# Changing a nanobody against a Williamsia esterase

The target is an esterase from Williamsia: MNAVTVRRYVYLDATAGDPGQDYGDLFLPPGPHARGSLPLVVLVHGGGWNSRYGAGTFVPFARTLAARGLAVYNLEYRRLGSGGGWPTTFTDVAAGVDFVPTVLADNPAIATADSTIVGHSAGAQLAVWAGTRRPSTTQPPPVRAIWRPTRIISLAGPLNMRAAADTGDRRVIRALGGTPTQVPDRYRAVDPIENLDPSASITVVHGTADTVVRPSQSTTYVEALTRAGGRPRLVLLPRQSHSALVTSTSSAFPRVVDLIVSAARPVP

The starting nanobody, numbered sequentially along its chain: EVQLVESGGGLVQTGDSLRLSCAASGSISDGDFAAWFRQAPGKQRELVARVLGDGSTYYADFAKVRFTISRDTAKQTVYLQMSSLRPEDTAVYYCAVYKDQNFYWGQGTQVTVSS

Modelled complex:
Amino acid sequence: MNAVTVRRYVYLDATAGDPGQDYGDLFLPPGPHARGSLPLVVLVHGGGWNSRYGAGTFVPFARTLAARGLAVYNLEYRRLGSGGGWPTTFTDVAAGVDFVPTVLADNPAIATADSTIVGHSAGAQLAVWAGTRRPSTTQPPPVRAIWRPTRIISLAGPLNMRAAADTGDRRVIRALGGTPTQVPDRYRAVDPIENLDPSASITVVHGTADTVVRPSQSTTYVEALTRAGGRPRLVLLPRQSHSALVTSTSSAFPRVVDLIVSAARPVP
Amino acid sequence: EVQLVESGGGLVQTGDSLRLSCAASGSISDGDFAAWFRQAPGKQRELVARVLGDGSTYYADFAKVRFTISRDTAKQTVYLQMSSLRPEDTAVYYCAVYKDQNFYWGQGTQVTVSS
């Protein structure tokens, strides 16, 4: 049978986390694979940092990418309502992405020197933050930043969390446990616009009809990173909604898939 | 560049204990980890355990009860203490370091557990 295969990796056990949520599922294309032949994509699902939405929402996305010849690591993490929130949601995502070297060592077919992280909505905030982390033992949340992707792709992400919170986005406020006035250190720690990395390869994709996360969240981030000396790519998809970017039946979905596949090509 | 030399392998009996050592020639920074992997004949290499710079550990399910990974930063050495060895633990054991987005591997040490 030439089907996509799936294997679960638990990145935190019951003593350190919750093995029922602290996992990543590795999707591989069918057939035997030469060493280093599969580009890696790490997927981070969205859903407002809330337990109502999980990694299962990204299974069709992961299968589609794997069918295109990519190794796909679909990450789950604890969320609001299931043991997450500040700081747990962020430390889980950091641990999950820092587990990637173990996944790579266990799967010689996956390219080790070339990788992409992709997130949608709340997952885009997490993916951009995780991909631009700096090691810190003193700044909460403390992070090691053992693994960093080669490329970062944001799909409809709230990349300026302070501005979202200031204009009344209660999802951001709940995720961080307060407003920017109440918990300014938390926004400074994880807000992508407060953690610009001019050396990072970042592509920012947004639908112009997105009413859930306004397109200005992406355009403001791109402007700020450009001013800081970075070279981000902005891709605006005309008249596309928030969910269309990751909904397998939408007209936008094939374009998002093609963008990811094109970006994830192996480095010779 | 990190160079790694494993030692402590050998032939032992079921139920025995054995301690593997891995001497690293380079410094291991806070952002890196050290690990032990094993490869049995005809099988893929698999993680046994890894330890981070802060001492945090992770173990494969088969290793959680019987094996302990540790490090001695003064000696730049990583250890794998193996207890209650079984014939299925027979493998070449490799020390590995992940540093600067790259894996560095030792040459391996053979562990053979007779019934």

All structures and binding changes here are computed predictions for each variant, and none is measured.

## Aspartate 30 to glutamate

The first change lengthens the binder's Asp30, a CDR1 residue with no steady target contact. Predicted binding is essentially unaffected, so the starting design remains the incumbent. Glu30 makes no steady contact either, which probably explains why the extra methylene matters so little.

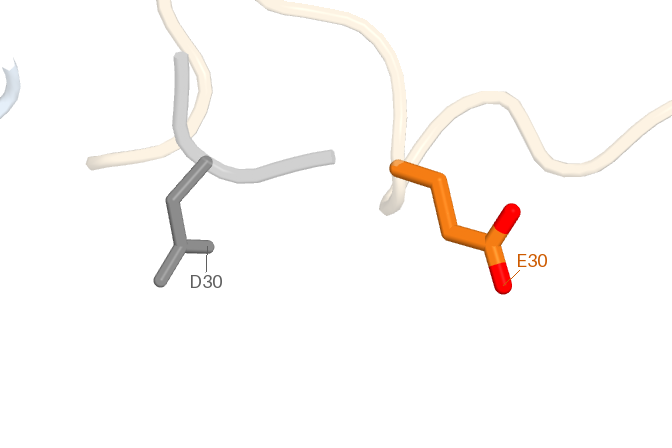
Aspartate 30 to glutamate, with the old binder overlaid on the new pose; close-ups show old side chains gray, new ones orange and target residues blue, though none is near enough here. Dashes in these pictures mark polar contacts in a single prediction; only those that persist from model to model count as bonds in the text.

## Phenylalanine 33 to aspartate, tyrosine 58 to serine, glutamine 101 to arginine

Phe33 in CDR1 rests on the target's Pro101. Tyr58 in CDR2 lies against target Phe99 and hydrogen-bonds to the Val10 backbone, while Gln101 in CDR3 bonds to the target's Ile146 backbone.

Against the incumbent, predicted binding is judged far worse, and no reliable pose emerges. Losing two aromatic rings is a plausible cause, but the three changes cannot be separated.

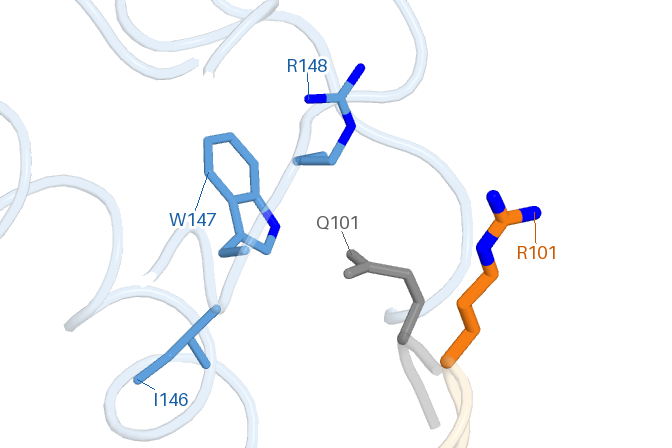
Glutamine 101 to arginine, overlaid on the earlier pose, with target Ile146, Trp147 and Arg148.

## Tyrosine 98 to valine

Tyr98 in CDR3 touches both Pro101, on a target helix, and Ile146, in a target loop. The short version: likely much worse binding. The complex cannot be placed with confidence, perhaps because valine is too short to span the two.

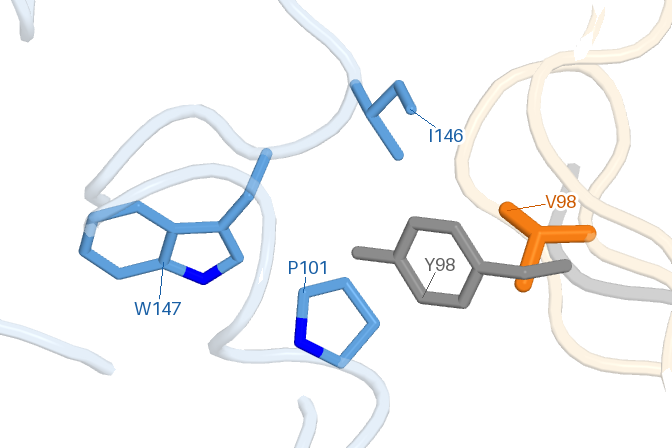
Tyrosine 98 to valine, overlaid on the earlier pose, with target Pro101, Ile146 and Trp147.

## Phenylalanine 103 to tyrosine

Here a hydroxyl is added to CDR3's Phe103, which sits against target Pro101 and Ala105. Predicted binding is greatly diminished, and the pose becomes uncertain. This nonpolar patch may offer a hydroxyl neither room nor a partner.

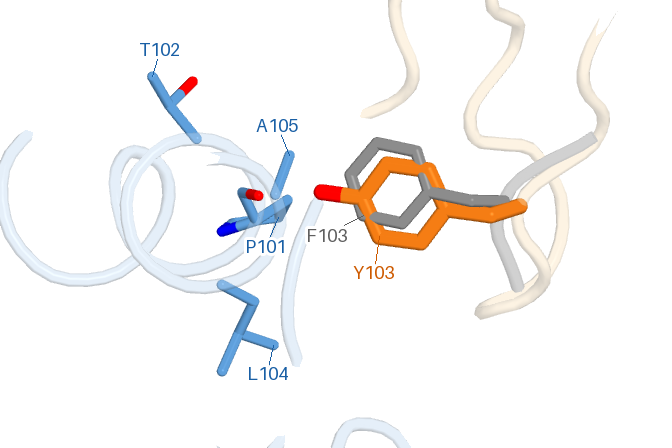
Phenylalanine 103 to tyrosine, overlaid on the earlier pose, with target Pro101, Thr102, Leu104 and Ala105.

## Glycine 31 to serine, aspartate 32 to phenylalanine, tyrosine 58 to aspartate

In CDR1, Gly31 grazes target Ile146 and Asp32 has no steady partner. Tyr58 contacts target Phe99 and Val10.

The variant is predicted to bind far worse than the incumbent, with no dependable pose. Putting a charge where a ring met Phe99 could be costly, though the CDR1 changes may contribute.

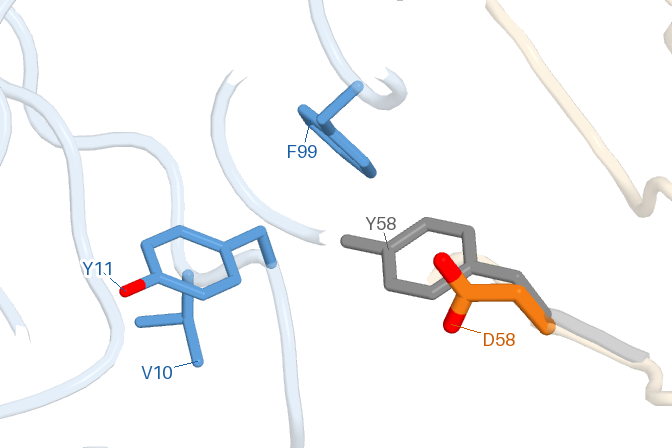
Tyrosine 58 to aspartate, overlaid on the earlier pose, with target Val10, Tyr11 and Phe99.

## Leucine 52 to methionine, tyrosine 58 to glutamine, tyrosine 98 to phenylalanine

Leu52 in CDR2 leans on target Arg144 and Ile146. The two tyrosines cover the target's Phe99 (Tyr58) and its Pro101 and Ile146 (Tyr98).

In short, binding is likely worse. Without a trustworthy pose, the loss of the ring at 58 cannot be disentangled from the loss of the hydroxyl at 98 or the more flexible chain at 52.

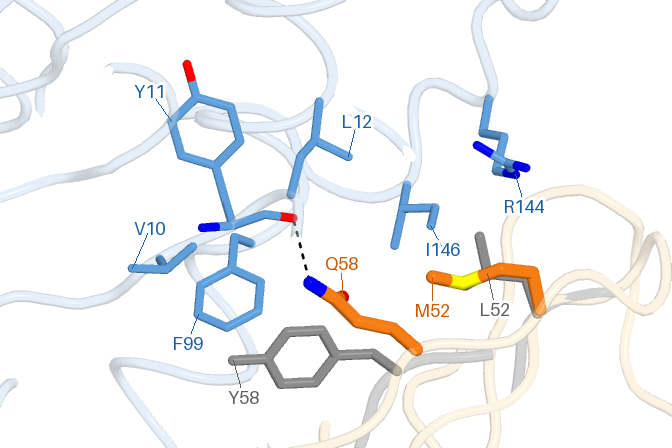
Tyrosine 58 to glutamine and leucine 52 to methionine, with target Val10, Tyr11, Leu12, Phe99, Arg144 and Ile146.

## Leucine 52 to phenylalanine, glycine 53 to phenylalanine, phenylalanine 103 to tyrosine

Here two rings enter CDR2, replacing Leu52, which touches target Arg144 and Ile146, and Gly53, which has no steady contact. Phe103, on target Pro101 and Ala105, again gains a hydroxyl.

Modelled binding is diminished, and the pose is unresolved. Tyr103 alone could account for a loss, so this says little about the new rings.

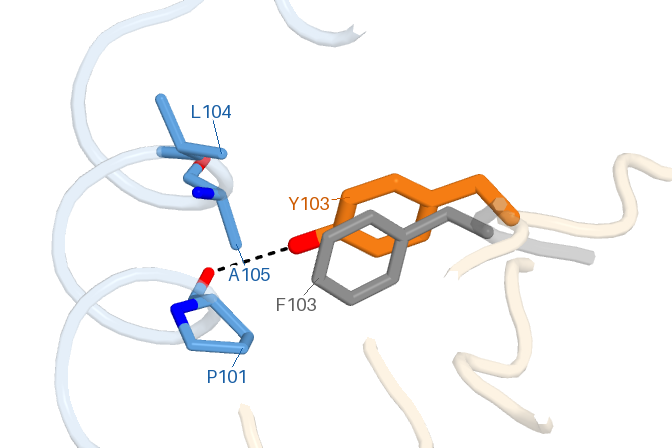
Phenylalanine 103 to tyrosine, with target Pro101, Leu104 and Ala105.

## Glycine 31 to phenylalanine, tyrosine 98 to leucine, phenylalanine 103 to proline

Gly31 only brushes target Ile146, whereas Tyr98 and Phe103 both press on target Pro101. Compared with the incumbent, predicted binding is far worse, with no convincing placement. Removing both CDR3 rings probably strips much of the helix packing, and proline may also distort the binder's loop.

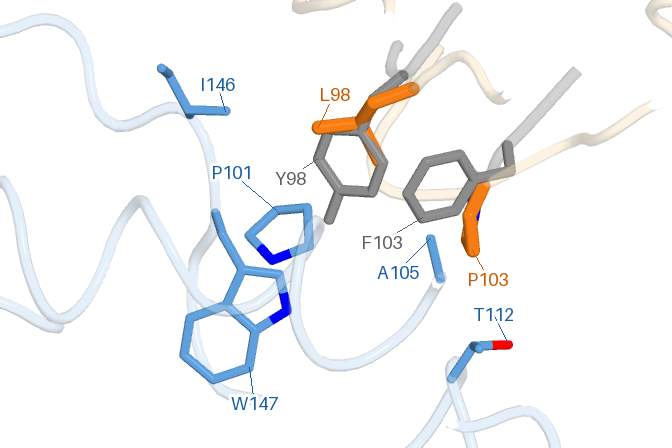
Phenylalanine 103 to proline and tyrosine 98 to leucine, with target Pro101, Ala105, Thr112, Ile146 and Trp147.

## Tyrosine 98 to tryptophan

This change enlarges the ring between target Pro101 and Ile146. The short version: likely much better binding, making this the new incumbent.

Trp98 keeps both contacts, reaches target Leu104 and hydrogen-bonds to the Ile146 backbone. The binder's Gln101 also settles against target Trp147 and Arg148, although Tyr58 loses its bond to Val10. The indole seems to suit the site by combining a broad nonpolar face with a hydrogen-bond donor.

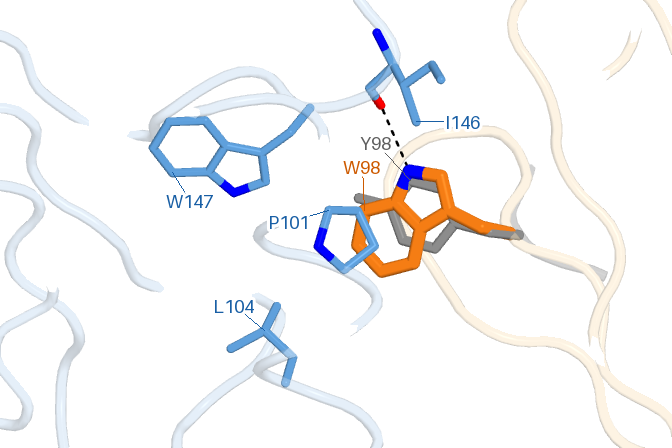
Tyrosine 98 to tryptophan, with target Pro101, Leu104, Ile146 and Trp147.

## Phenylalanine 33 to glutamine

Here Phe33, which meets target Pro101 in the starting pose, is changed in the Trp98 design. Predicted binding is sharply diminished, and no reliable pose remains. A flexible amide is probably a poor substitute for an aromatic face against proline's ring.

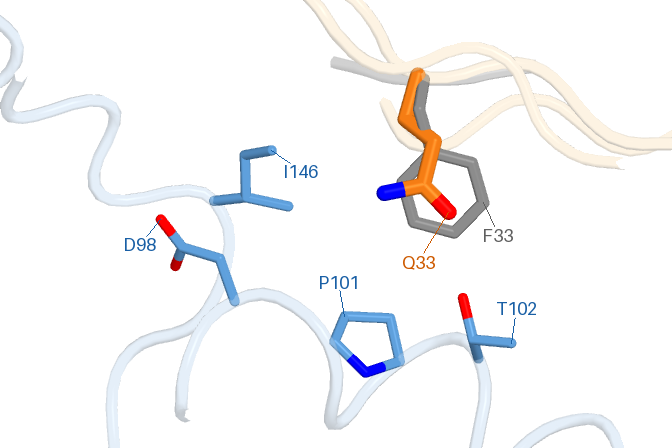
Phenylalanine 33 to glutamine, overlaid on the earlier pose, with target Asp98, Pro101, Thr102 and Ile146.

## Leucine 52 to glutamine, aspartate 54 to tryptophan, glutamine 101 to aspartate

Leu52 touches target Ile146, and Asp54 in CDR2 forms a salt bridge with target Arg144. Gln101 lies along target Trp147 and Arg148, bonding to the backbone at Ile146 and Arg148.

Predicted binding is judged far worse than the incumbent's. Gln52 keeps Ile146 and bonds to the backbone of target Asp98, but Trp54 finds no steady partner, and Asp101 only skims target Thr112, Ala113 and Arg148. Unlike an amide, a carboxylate cannot donate hydrogen bonds to backbone carbonyls, which may explain part of the loss.

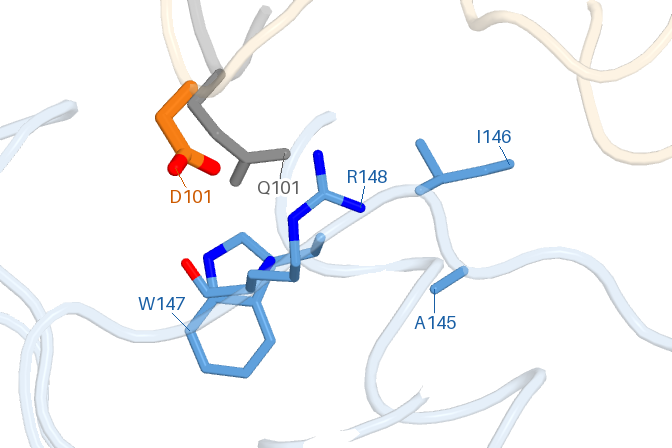
Glutamine 101 to aspartate, with target Ala145, Ile146, Trp147 and Arg148.

## Alanine 34 to methionine, aspartate 54 to threonine, glutamine 101 to asparagine

Ala34 in CDR1 has no steady target contact, Asp54 pairs with target Arg144, and Gln101 grips the target loop from Ile146 to Arg148. In brief, binding is likely better, and all three changes carry forward.

Asn101 retains the packing on Trp147 and Arg148 and the Arg148 backbone bond. Neither Met34 nor Thr54 holds a steady contact, so the Asp54 salt bridge appears dispensable. Elsewhere, the binder's Arg50 gains a bond to target Thr102, and Phe103 trades target Pro101 for Thr112. No single change can take the credit.

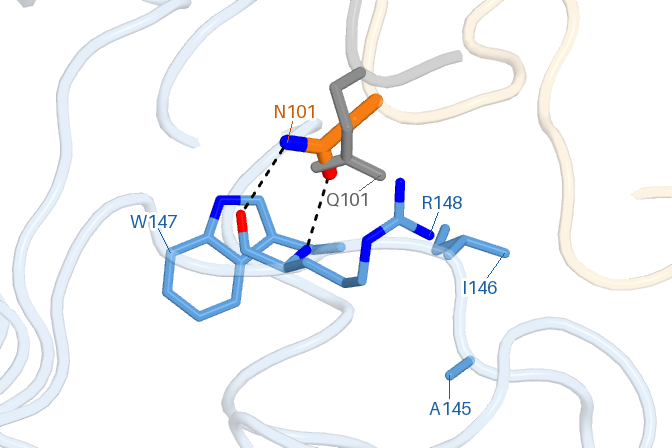
Glutamine 101 to asparagine, with target Ala145, Ile146, Trp147 and Arg148.

## Glycine 53 to aspartate

Here an acid replaces CDR2's Gly53, which has no steady partner. Computed binding is about the same, and the incumbent stays. Asp53 does form a salt bridge with target Arg144, but such a pair may barely repay the cost of shedding water.

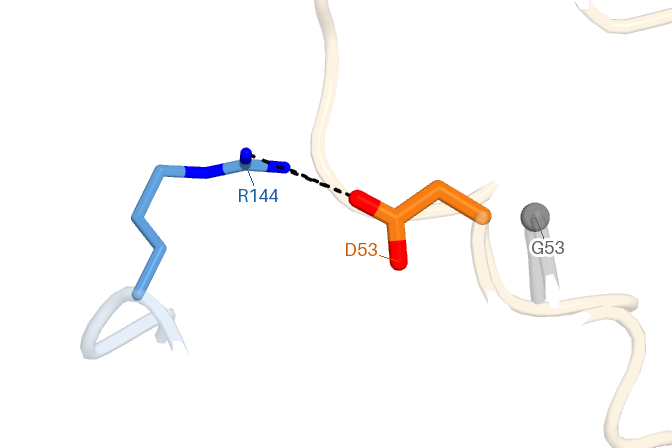
Glycine 53 to aspartate, with target Arg144.

## Isoleucine 28 to threonine, tryptophan 98 to tyrosine, asparagine 102 to serine

Ile28 in CDR1 and Asn102 in CDR3 lack steady contacts. Trp98 sits on target Pro101 and Leu104 and bonds to the Ile146 backbone.

Predicted binding is judged better, and this variant becomes the incumbent. Tyr98 spans Pro101 and Ile146, Leu52 regains Ile146, Thr28 just reaches target Arg144, and Ser102 has no steady contact. These contacts do not clearly explain the gain. Since tryptophan beat tyrosine as a lone change, the accompanying changes or the altered background probably matter.

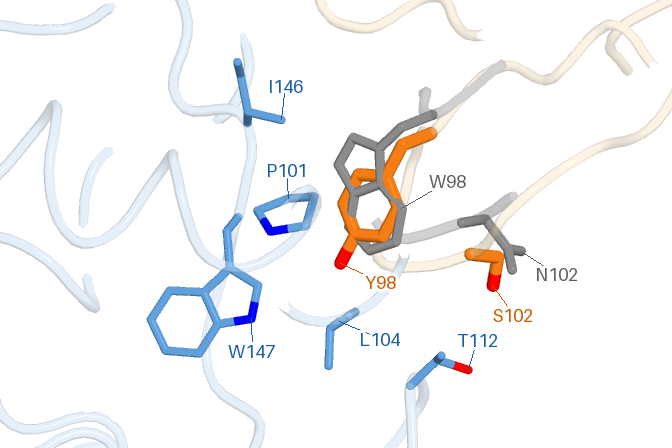
Tryptophan 98 to tyrosine and asparagine 102 to serine, with target Pro101, Leu104, Thr112, Ile146 and Trp147.

## Tyrosine 98 to isoleucine

The restored Tyr98 bridges target Pro101 and Ile146. The short version for isoleucine: likely much worse binding. Ile98 keeps Pro101 but loses Ile146, suggesting that nonpolar character is not enough without the reach of a large ring.

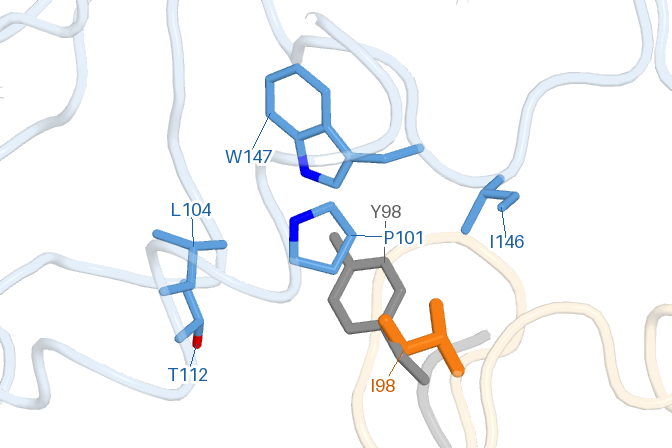
Tyrosine 98 to isoleucine, with target Pro101, Leu104, Thr112, Ile146 and Trp147.

## Tyrosine 98 to proline

Here the same tyrosine, between target Pro101 and Ile146, gives way to proline. Predicted binding is greatly diminished, leaving no credible pose. Proline probably lacks the reach, and it also constrains the CDR3 backbone.

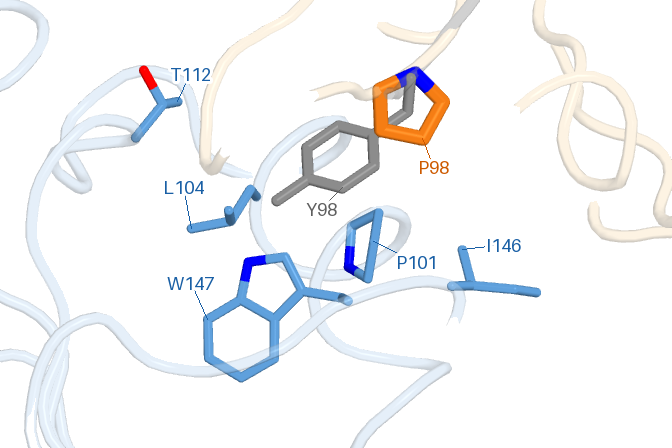
Tyrosine 98 to proline, with target Pro101, Leu104, Thr112, Ile146 and Trp147.

## The resulting design and what the target wants

The best design differs from the start by Thr28, Met34, Thr54, Asn101 and Ser102. It is predicted to bind far better, with a confidently modelled interface.

Its sequence: EVQLVESGGGLVQTGDSLRLSCAASGSTSDGDFMAWFRQAPGKQRELVARVLGTGSTYYADFAKVRFTISRDTAKQTVYLQMSSLRPEDTAVYYCAVYKDNSFYWGQGTQVTVSS

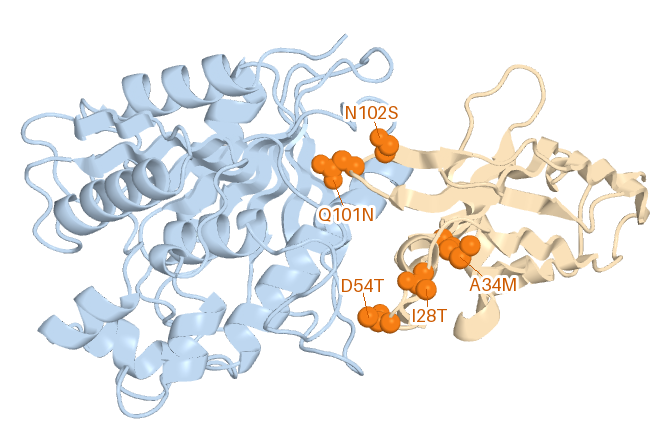
The whole final complex, with the target pale blue, the binder pale orange and side chains that differ from the start as orange spheres.

The predictions favor aromatic cover for the target's helix around Pro101 and Ala105. Binder position 98 needs a large ring, tyrosine or tryptophan, that also reaches target Ile146. Phenylalanine suits position 33, against target Pro101 and Thr102, and position 103, against Ala105 and Thr112. Framework Phe37 and Leu47 add to the packing on Ala105, and Arg50 bonds to Thr102.

Tyr58 covers target Tyr9, Phe99 and Thr102 and bonds to Arg7. It looks worth keeping, though it is only ever replaced alongside other changes. Along the target's loop, the better designs keep Leu52 near Ile146 and a neutral amide at 101 to bond with the backbone. Binder Asp32 pairs with target Arg144 in the final model, but adding an acid at 53 brings no predicted gain.

Above all, the predictions advise against valine, isoleucine or proline at 98, a polar replacement for Phe33, and a hydroxyl on Phe103.